Mutating an antibody Fv against a DUF4878 domain-containing protein

The target is a DUF4878 domain-containing protein from the Bacteroidota/Chlorobiota group: MKYMFLLLLLIAGCELIRIGPNSSGVIILSRETSIGSVYLFKAELDSNNSHAAVQILAKSDGTKYLARERYEMQSEMERLGRILANRTISLYRTDTLQNDSHRIILEFDYLKTYIFTTKKIDNQWYIVDIQNDKQ

The starting Fv, numbered sequentially along each chain: VH: QVQLQQPGSELVRPGASVKLSCKASGYDFDDFYLHWVKQRPGQGLEWIGNIYLGNGDTNYNEKFKRKATLTVDTSSNTAYMELSSLTSEDSAVYFCTVGRLVYWGQGTSVTVSS VL: DVVMTQTPLSLPVSLGDQASISCRSSQSLVDKYFPASLHWYLQKPGQSPKLLIYKVSNRFSGVPDRFSGSGSGTDFTLKISRVEAEDLGVYFCSQSLYSPYTFGGGTKLEIK

Computed backbone of the complex, before any changes:
């Protein structure tokens, strides 16, 4: 019964997944988890989809961006895409800041470290800050 | 692929200077320090210092502050280390490395000989 | 300066043996974003150091799973579960958290 329903999910489309680095398990690319929201954001940059990448962002105060603000951010997403797209996540760490706030630290290609602050807004996780750490 | 290209060897006279190069390629290095490491034959590794490839800011191990001068050509991502007043103690292999000592060049063997 | 004390200095083994190498730092190596800035390298004659384990316990790309790292604070260990001929050489630990960056004195892994 469960496997027959699973077969229908495969036919109708599956959730995007990624294998985590260093055998850290499977990550579901969705805003249902903080790590999933960051992996989804990276996947949108990989696809050169700045419009979709911006939809994963929110303001630090927990409010969503206006359409005009999202449009203005597309060039920054293109810049991040030039830096991060198709780079391998070699390590990640999740730090809990508060119940509704996580810090997601990603390492790319064993070299670059980026810090994503995420916040849970209306039961979905959004990225509210992105910082690089000089190496 | 990260690549750090170094010349294989340099033969120099005591009292002279030598300028070693390390060309970084295959990645965007704007936010990276490039490090230099010394290894004398049969001896361990010594960190000389680093240089920020984006703007040329340097940090030196105090032991090497009067021996080594680090510079960079930011347009080509080529780092340089000049070693001055060479003595036999400076005969060593000199490595460049990036990513807090993650990716390494093949090293340049410097021989100081009269 | 952070002193990195590595033991043993020489480690003779038979192929297939387990090998264990210790590295101790004179102060804690807690990194800002990751557990520690402690790395392990293998250097063969005439070659540059090759990264094996970084940030205490993470295998670098292409490193076989017979290599593992562990430890915390000031005490760190590299283990090789079954030594192969290609594992012979000199092993170094490093810290890259505090300037000047420093290395252990090396452990020569050699066949008996």

All structures and outcomes described here are computed predictions, not experimental measurements.

The first variant combines light Phe34Ile with light Asn58Trp, and predicted binding is far weaker. In the starting design, our template, Phe34 of CDR-L1 lies on the target's strand residues Leu91, Arg93 and Ile105, and Asn58 of CDR-L2 also meets Leu91. The variant cannot be placed reliably on the target, so its contacts are unknown. Isoleucine may cover this surface poorly, or tryptophan may crowd it.

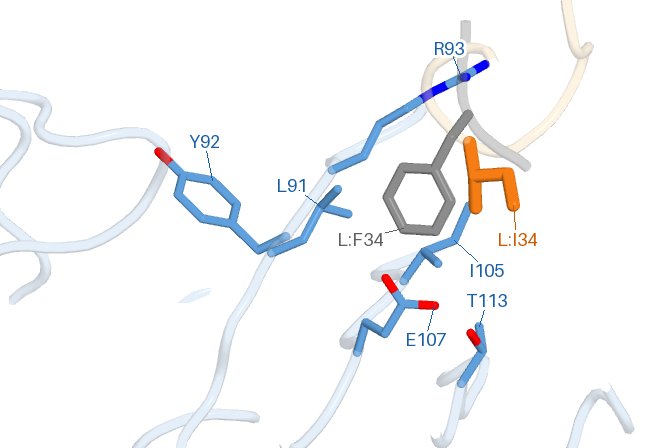
Light Phe34Ile near target Leu91, Arg93 and Ile105, with the old side chain gray, the new one orange and target residues blue. In every panel, a dashed line is a polar contact in that particular model; the text goes by what most predictions agree on, which may be fewer bonds.

Heavy Asp31Tyr with heavy Tyr33Asp, both in CDR-H1, gives a much poorer predicted binder. Asp31 forms a salt bridge with target Lys112 and a hydrogen bond to Asn132, while Tyr33 only grazes Gln135. Again no dependable pose emerges, though losing the charge that pairs with Lys112 is a plausible cause.

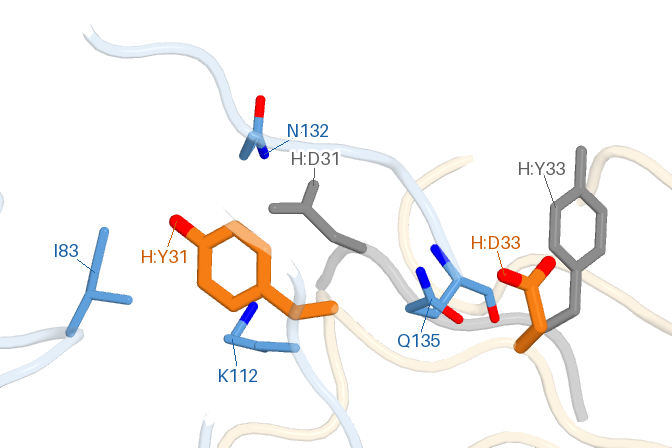
Heavy Asp31Tyr and Tyr33Asp, overlaid on the template's pose, with target Lys112, Asn132 and Gln135.

The pairing of heavy Tyr52Asn and light Tyr33Asp is disfavored by the calculation. Heavy position 52, in CDR-H2, has no consistent hold on the target with either residue. Light Tyr33, in CDR-L1, rests against target Ile105, Ile115 and Asp133, and its backbone hydrogen-bonds to Arg93. Aspartate trades all this for a salt bridge to Arg103, which probably cannot make up for uncovering the two isoleucines.

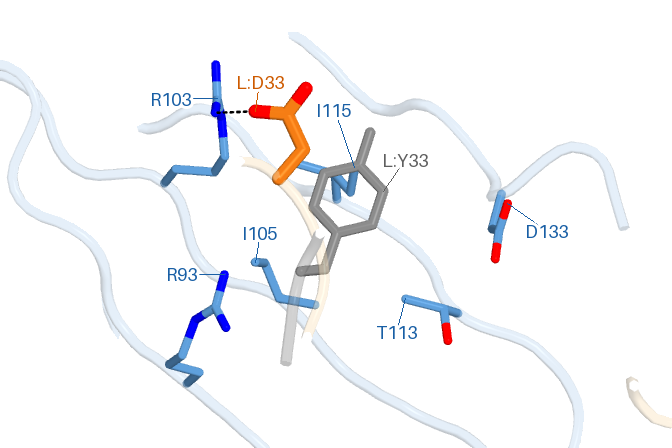
Light Tyr33Asp among target Arg93, Arg103, Ile105, Ile115 and Asp133.

With heavy Tyr27Trp and light Phe34Trp, predicted binding is stronger, and this variant becomes the template. In CDR-H1, Trp27 keeps the tyrosine's contacts with target Arg87, Asp109, Leu111 and Lys112 and adds Phe108, though the hydrogen bond to Asp109 goes. Light Trp34 retains Leu91, Arg93 and Ile105, extends to Tyr92, Leu106 and Glu107, and both touches and hydrogen-bonds to Thr113. The heavy Asp31 backbone also gains a bond to Lys112. Both sites appear to have room for a broader ring, but their contributions cannot be separated.

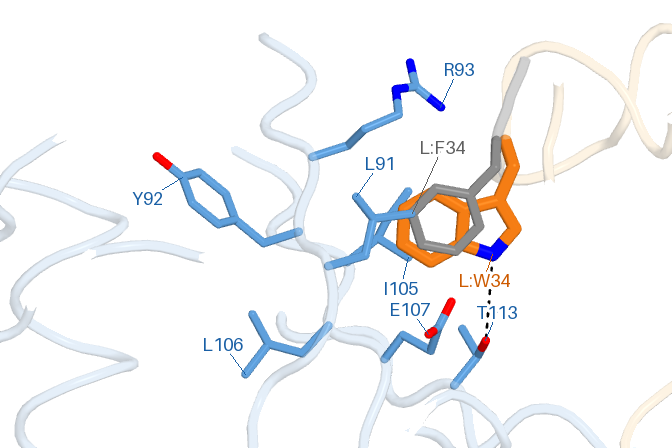
Light Phe34Trp with target Leu91, Tyr92, Arg93, Ile105, Leu106, Glu107 and Thr113.

Heavy Asp31Ser together with light Pro35Met is predicted to be severely damaging. Serine still hydrogen-bonds to target Lys112 but gives up the salt bridge and the bond to Asn132. In CDR-L1, Met35 adds Leu91 to the proline's contact with Arg93, yet neighboring Trp34 loses its bond to Thr113. The missing charge could be responsible, as could a loop loosened by removing proline.

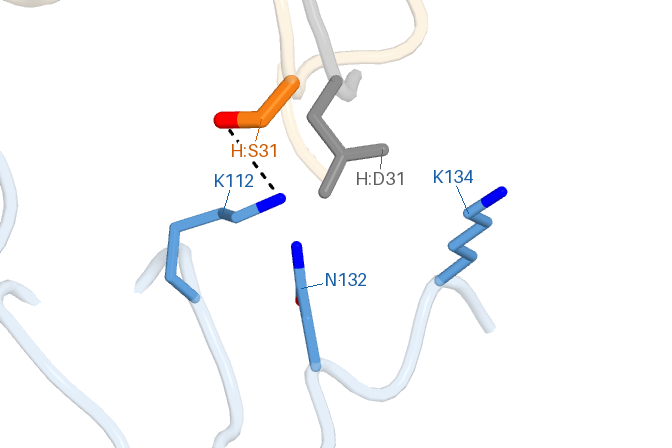
Heavy Asp31Ser beside target Lys112, Asn132 and Lys134.

Heavy Phe32Ile and heavy Tyr103His make a poorer predicted binder. Phe32, in CDR-H1, touches target Leu111, Lys112 and Gln135, whereas isoleucine reaches only Leu111. In CDR-H3, His103 stays against Leu111 but lacks the tyrosine's hydrogen bond to the Asp109 backbone, perhaps because the shorter side chain cannot span the gap.

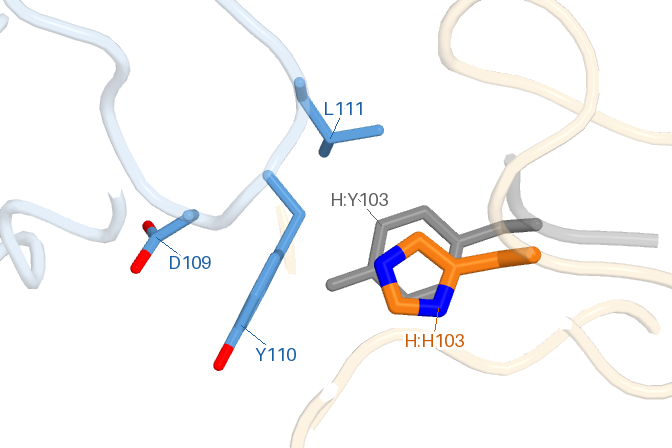
Heavy Tyr103His next to target Asp109, Tyr110 and Leu111.

When the reversion heavy Trp27Tyr is combined with light Tyr33Asp, predicted binding is weaker. Tyr27 regains its hydrogen bond to target Asp109 but lets go of Phe108 and Lys112, and heavy Tyr103 loses its bond to the Asp109 backbone. Light Asp33 again pairs with Arg103, this time keeping the backbone bond to Arg93, and again leaves Ile105 and Ile115. In both places, polar contacts seem a poor exchange for aromatic coverage.

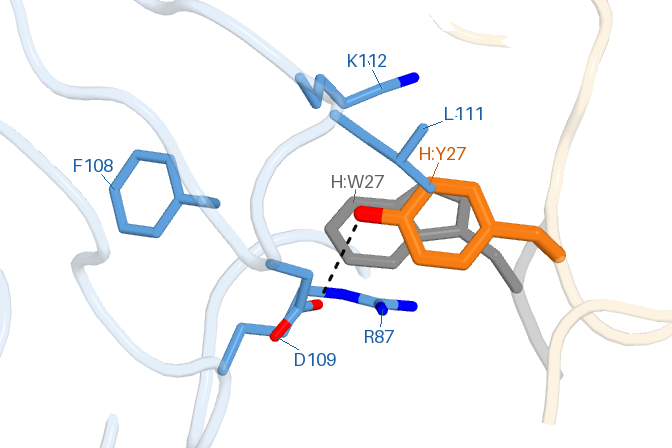
Heavy Trp27Tyr with target Arg87, Phe108, Asp109, Leu111 and Lys112.

The calculation strongly disfavors heavy Tyr33Phe with light Lys55Val. Phe33 still touches target Gln135, but without the backbone-to-backbone hydrogen bond seen in the template. In CDR-L2, valine replaces the salt bridge between Lys55 and target Glu107 with a nonpolar contact to Leu91, and light Trp34 slips off Leu106 and Thr113. Heavy Arg100 pairs with Glu107 instead, apparently an inadequate substitute.

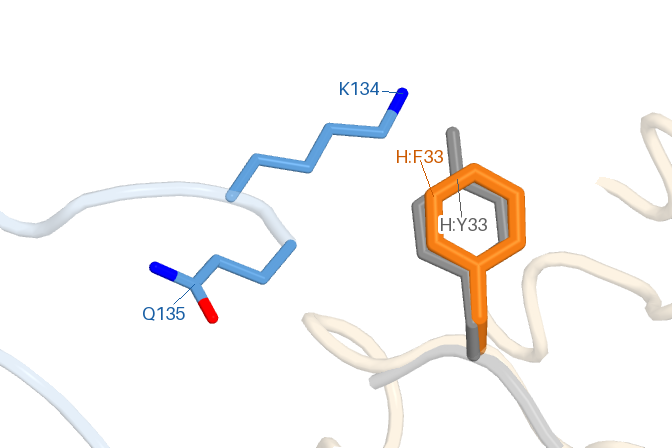
Heavy Tyr33Phe alongside target Lys134 and Gln135.

Heavy Asp31Gln plus heavy Tyr103Trp leaves predicted binding far weaker. Neutral Gln31 leans on target Lys112 with neither the salt bridge nor the aspartate's hydrogen bonds. Trp103 merely brushes Asp109, losing the backbone bond and the Leu111 contact, and heavy Trp27 comes away from Phe108 and Lys112. The whole heavy-chain patch looks less well seated.

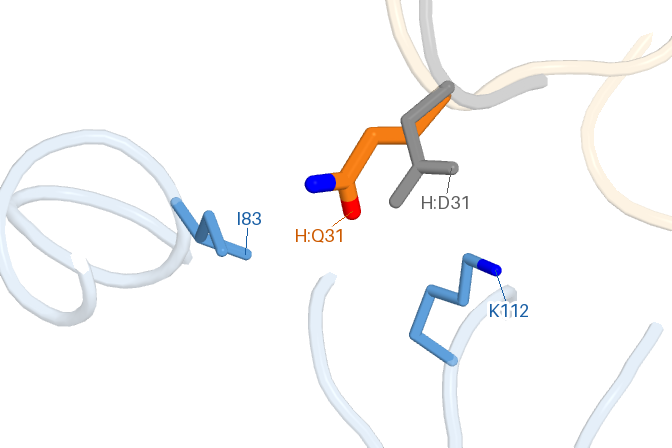
Heavy Asp31Gln near target Ile83 and Lys112, with the old binder overlaid on the new pose.

In CDR-L2, light Phe60Ser with light Ser61Asp is predicted to be highly damaging. Both original residues lie against Tyr110 in a target loop. Asp61 still touches and hydrogen-bonds to it, but Ser60 makes no lasting contact, and light framework Tyr54 stops resting on Glu107. Target Tyr110 probably needs a large nonpolar partner, and an added acid may be unwelcome near Glu107 and Asp109.

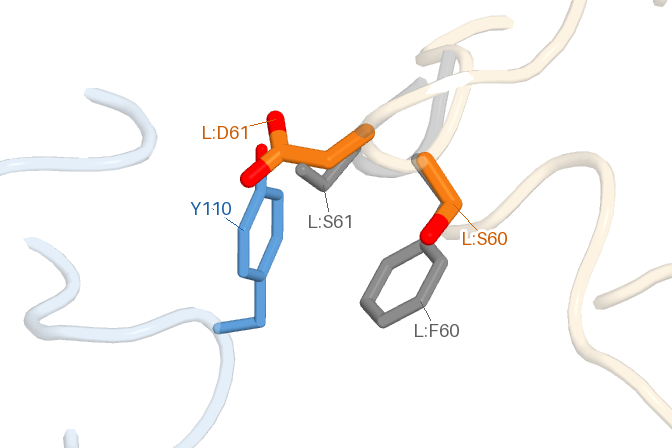
Light Phe60Ser and Ser61Asp around target Tyr110.

Heavy Gly99Thr with heavy Arg100Gln, in CDR-H3, yields a far poorer predicted binder. Gly99 only skims target Leu111 and Gln135, and Arg100 is similarly marginal at Asp133, Lys134 and Gln135. The variant has no trustworthy pose, and such light contacts do not explain the loss, although the loop's shape may depend on glycine.

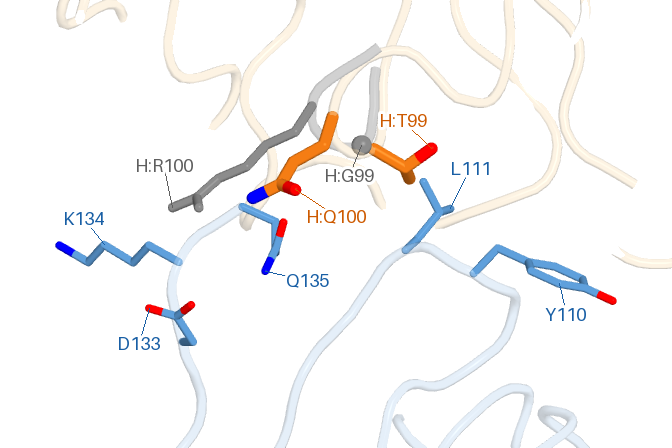
Heavy Gly99Thr and Arg100Gln, overlaid on the template's pose, near target Leu111, Asp133, Lys134 and Gln135.

Light Leu97Asp and light Ser99Leu, in CDR-L3, are favored by the calculation, and both join the template. Neither position engages the target consistently, before or after. Elsewhere, the light Arg59 backbone gains a hydrogen bond to target Asn22, while heavy Asp31 loses its bond to Asn132. These contacts offer no clear explanation, and the effect may be indirect.

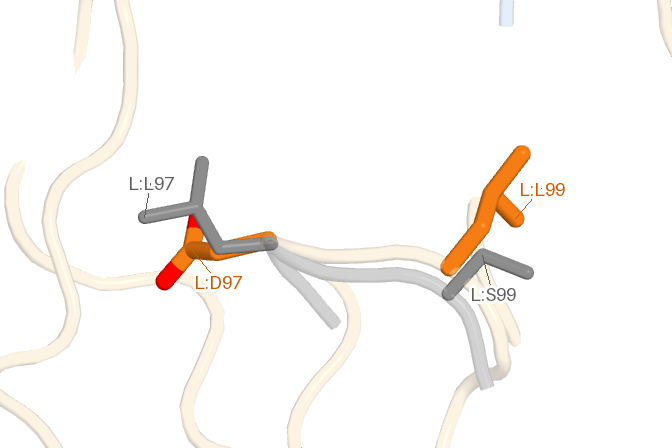
Light Leu97Asp and Ser99Leu, with no target residue close enough to draw.

For light Asn58Tyr with light Phe60Leu, predicted binding is weaker. The new side chains keep their respective target partners, Leu91 and Tyr110. However, light Lys55 loses its salt bridge to Glu107 and light Ser61 no longer nestles against Tyr110, suggesting that CDR-L2 sits less well as a whole.

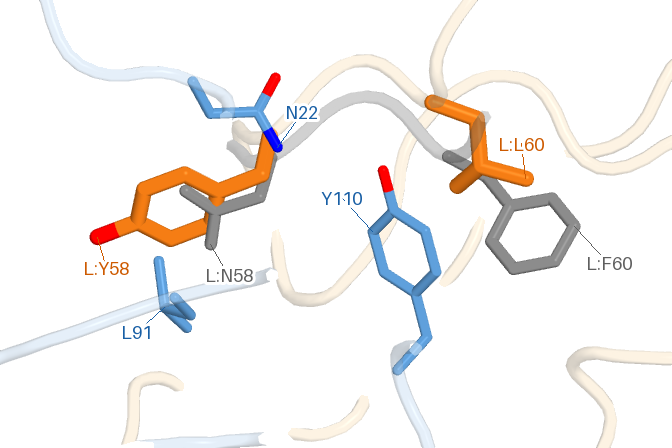
Light Asn58Tyr and Phe60Leu with target Asn22, Leu91 and Tyr110.

Heavy Phe32Val on its own is predicted to be advantageous and is carried forward. Valine keeps target Leu111 and releases Lys112 and Gln135. Heavy Asp28 now makes a salt bridge and a backbone hydrogen bond to Lys112, and heavy Trp27 bonds to the backbone of Ile83 in a target helix. Heavy Tyr103 leaves Leu111, and the light Arg59 bond to Asn22 disappears. The smaller residue may let CDR-H1 settle more closely. Isoleucine also kept only Leu111, so that earlier setback may have come from the accompanying Tyr103His or from isoleucine's extra bulk.

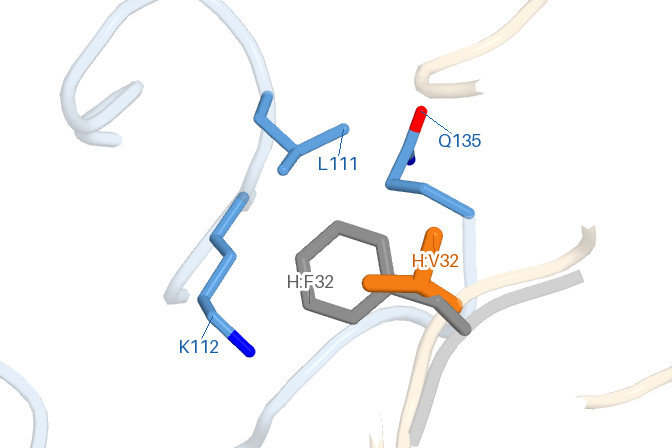
Heavy Phe32Val with target Leu111, Lys112 and Gln135.

The best design therefore carries heavy Tyr27Trp and Phe32Val with light Phe34Trp, Leu97Asp and Ser99Leu. It has a confidently modelled interface and is a far better predicted binder than the start.

Its sequence is: VH: QVQLQQPGSELVRPGASVKLSCKASGWDFDDVYLHWVKQRPGQGLEWIGNIYLGNGDTNYNEKFKRKATLTVDTSSNTAYMELSSLTSEDSAVYFCTVGRLVYWGQGTSVTVSS VL: DVVMTQTPLSLPVSLGDQASISCRSSQSLVDKYWPASLHWYLQKPGQSPKLLIYKVSNRFSGVPDRFSGSGSGTDFTLKISRVEAEDLGVYFCSQSDYLPYTFGGGTKLEIK

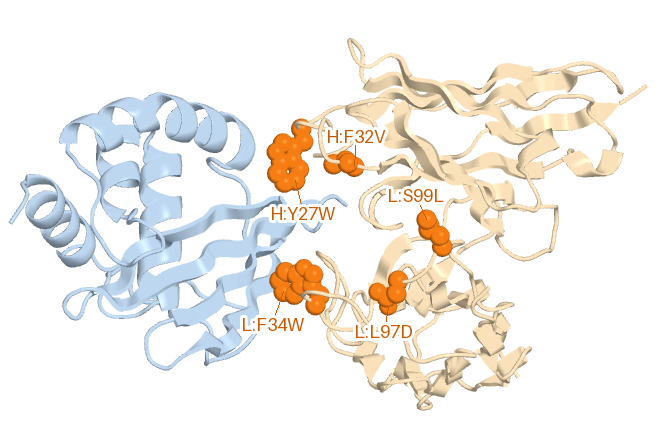
The final complex, with the target pale blue, the binder pale orange and side chains that differ from the start as orange spheres.

For this target, the predictions favor broad aromatic side chains anchored by complementary charges, though most of the evidence comes from paired mutations. In the heavy chain, they favor tryptophan at 27 over the target's Arg87 and Phe108 to Lys112, aspartates at 28 and 31 for Lys112, a small valine at 32 against Leu111, and tyrosine at 103 to reach the Asp109 backbone. In the light chain, they favor tyrosine at 33 on target Ile105 and Ile115, tryptophan at 34 across the strands, Tyr54 and Lys55 at Glu107, and Phe60 and Ser61 around Tyr110.

The calculation argues against neutralizing heavy Asp31 or light Lys55, trading light Tyr33 for an acid, enlarging light Asn58, shrinking light Phe60, or altering the heavy Gly99 and Arg100 pair. A new salt bridge or a larger ring appears worthwhile only when the neighboring residues keep their hold on the target.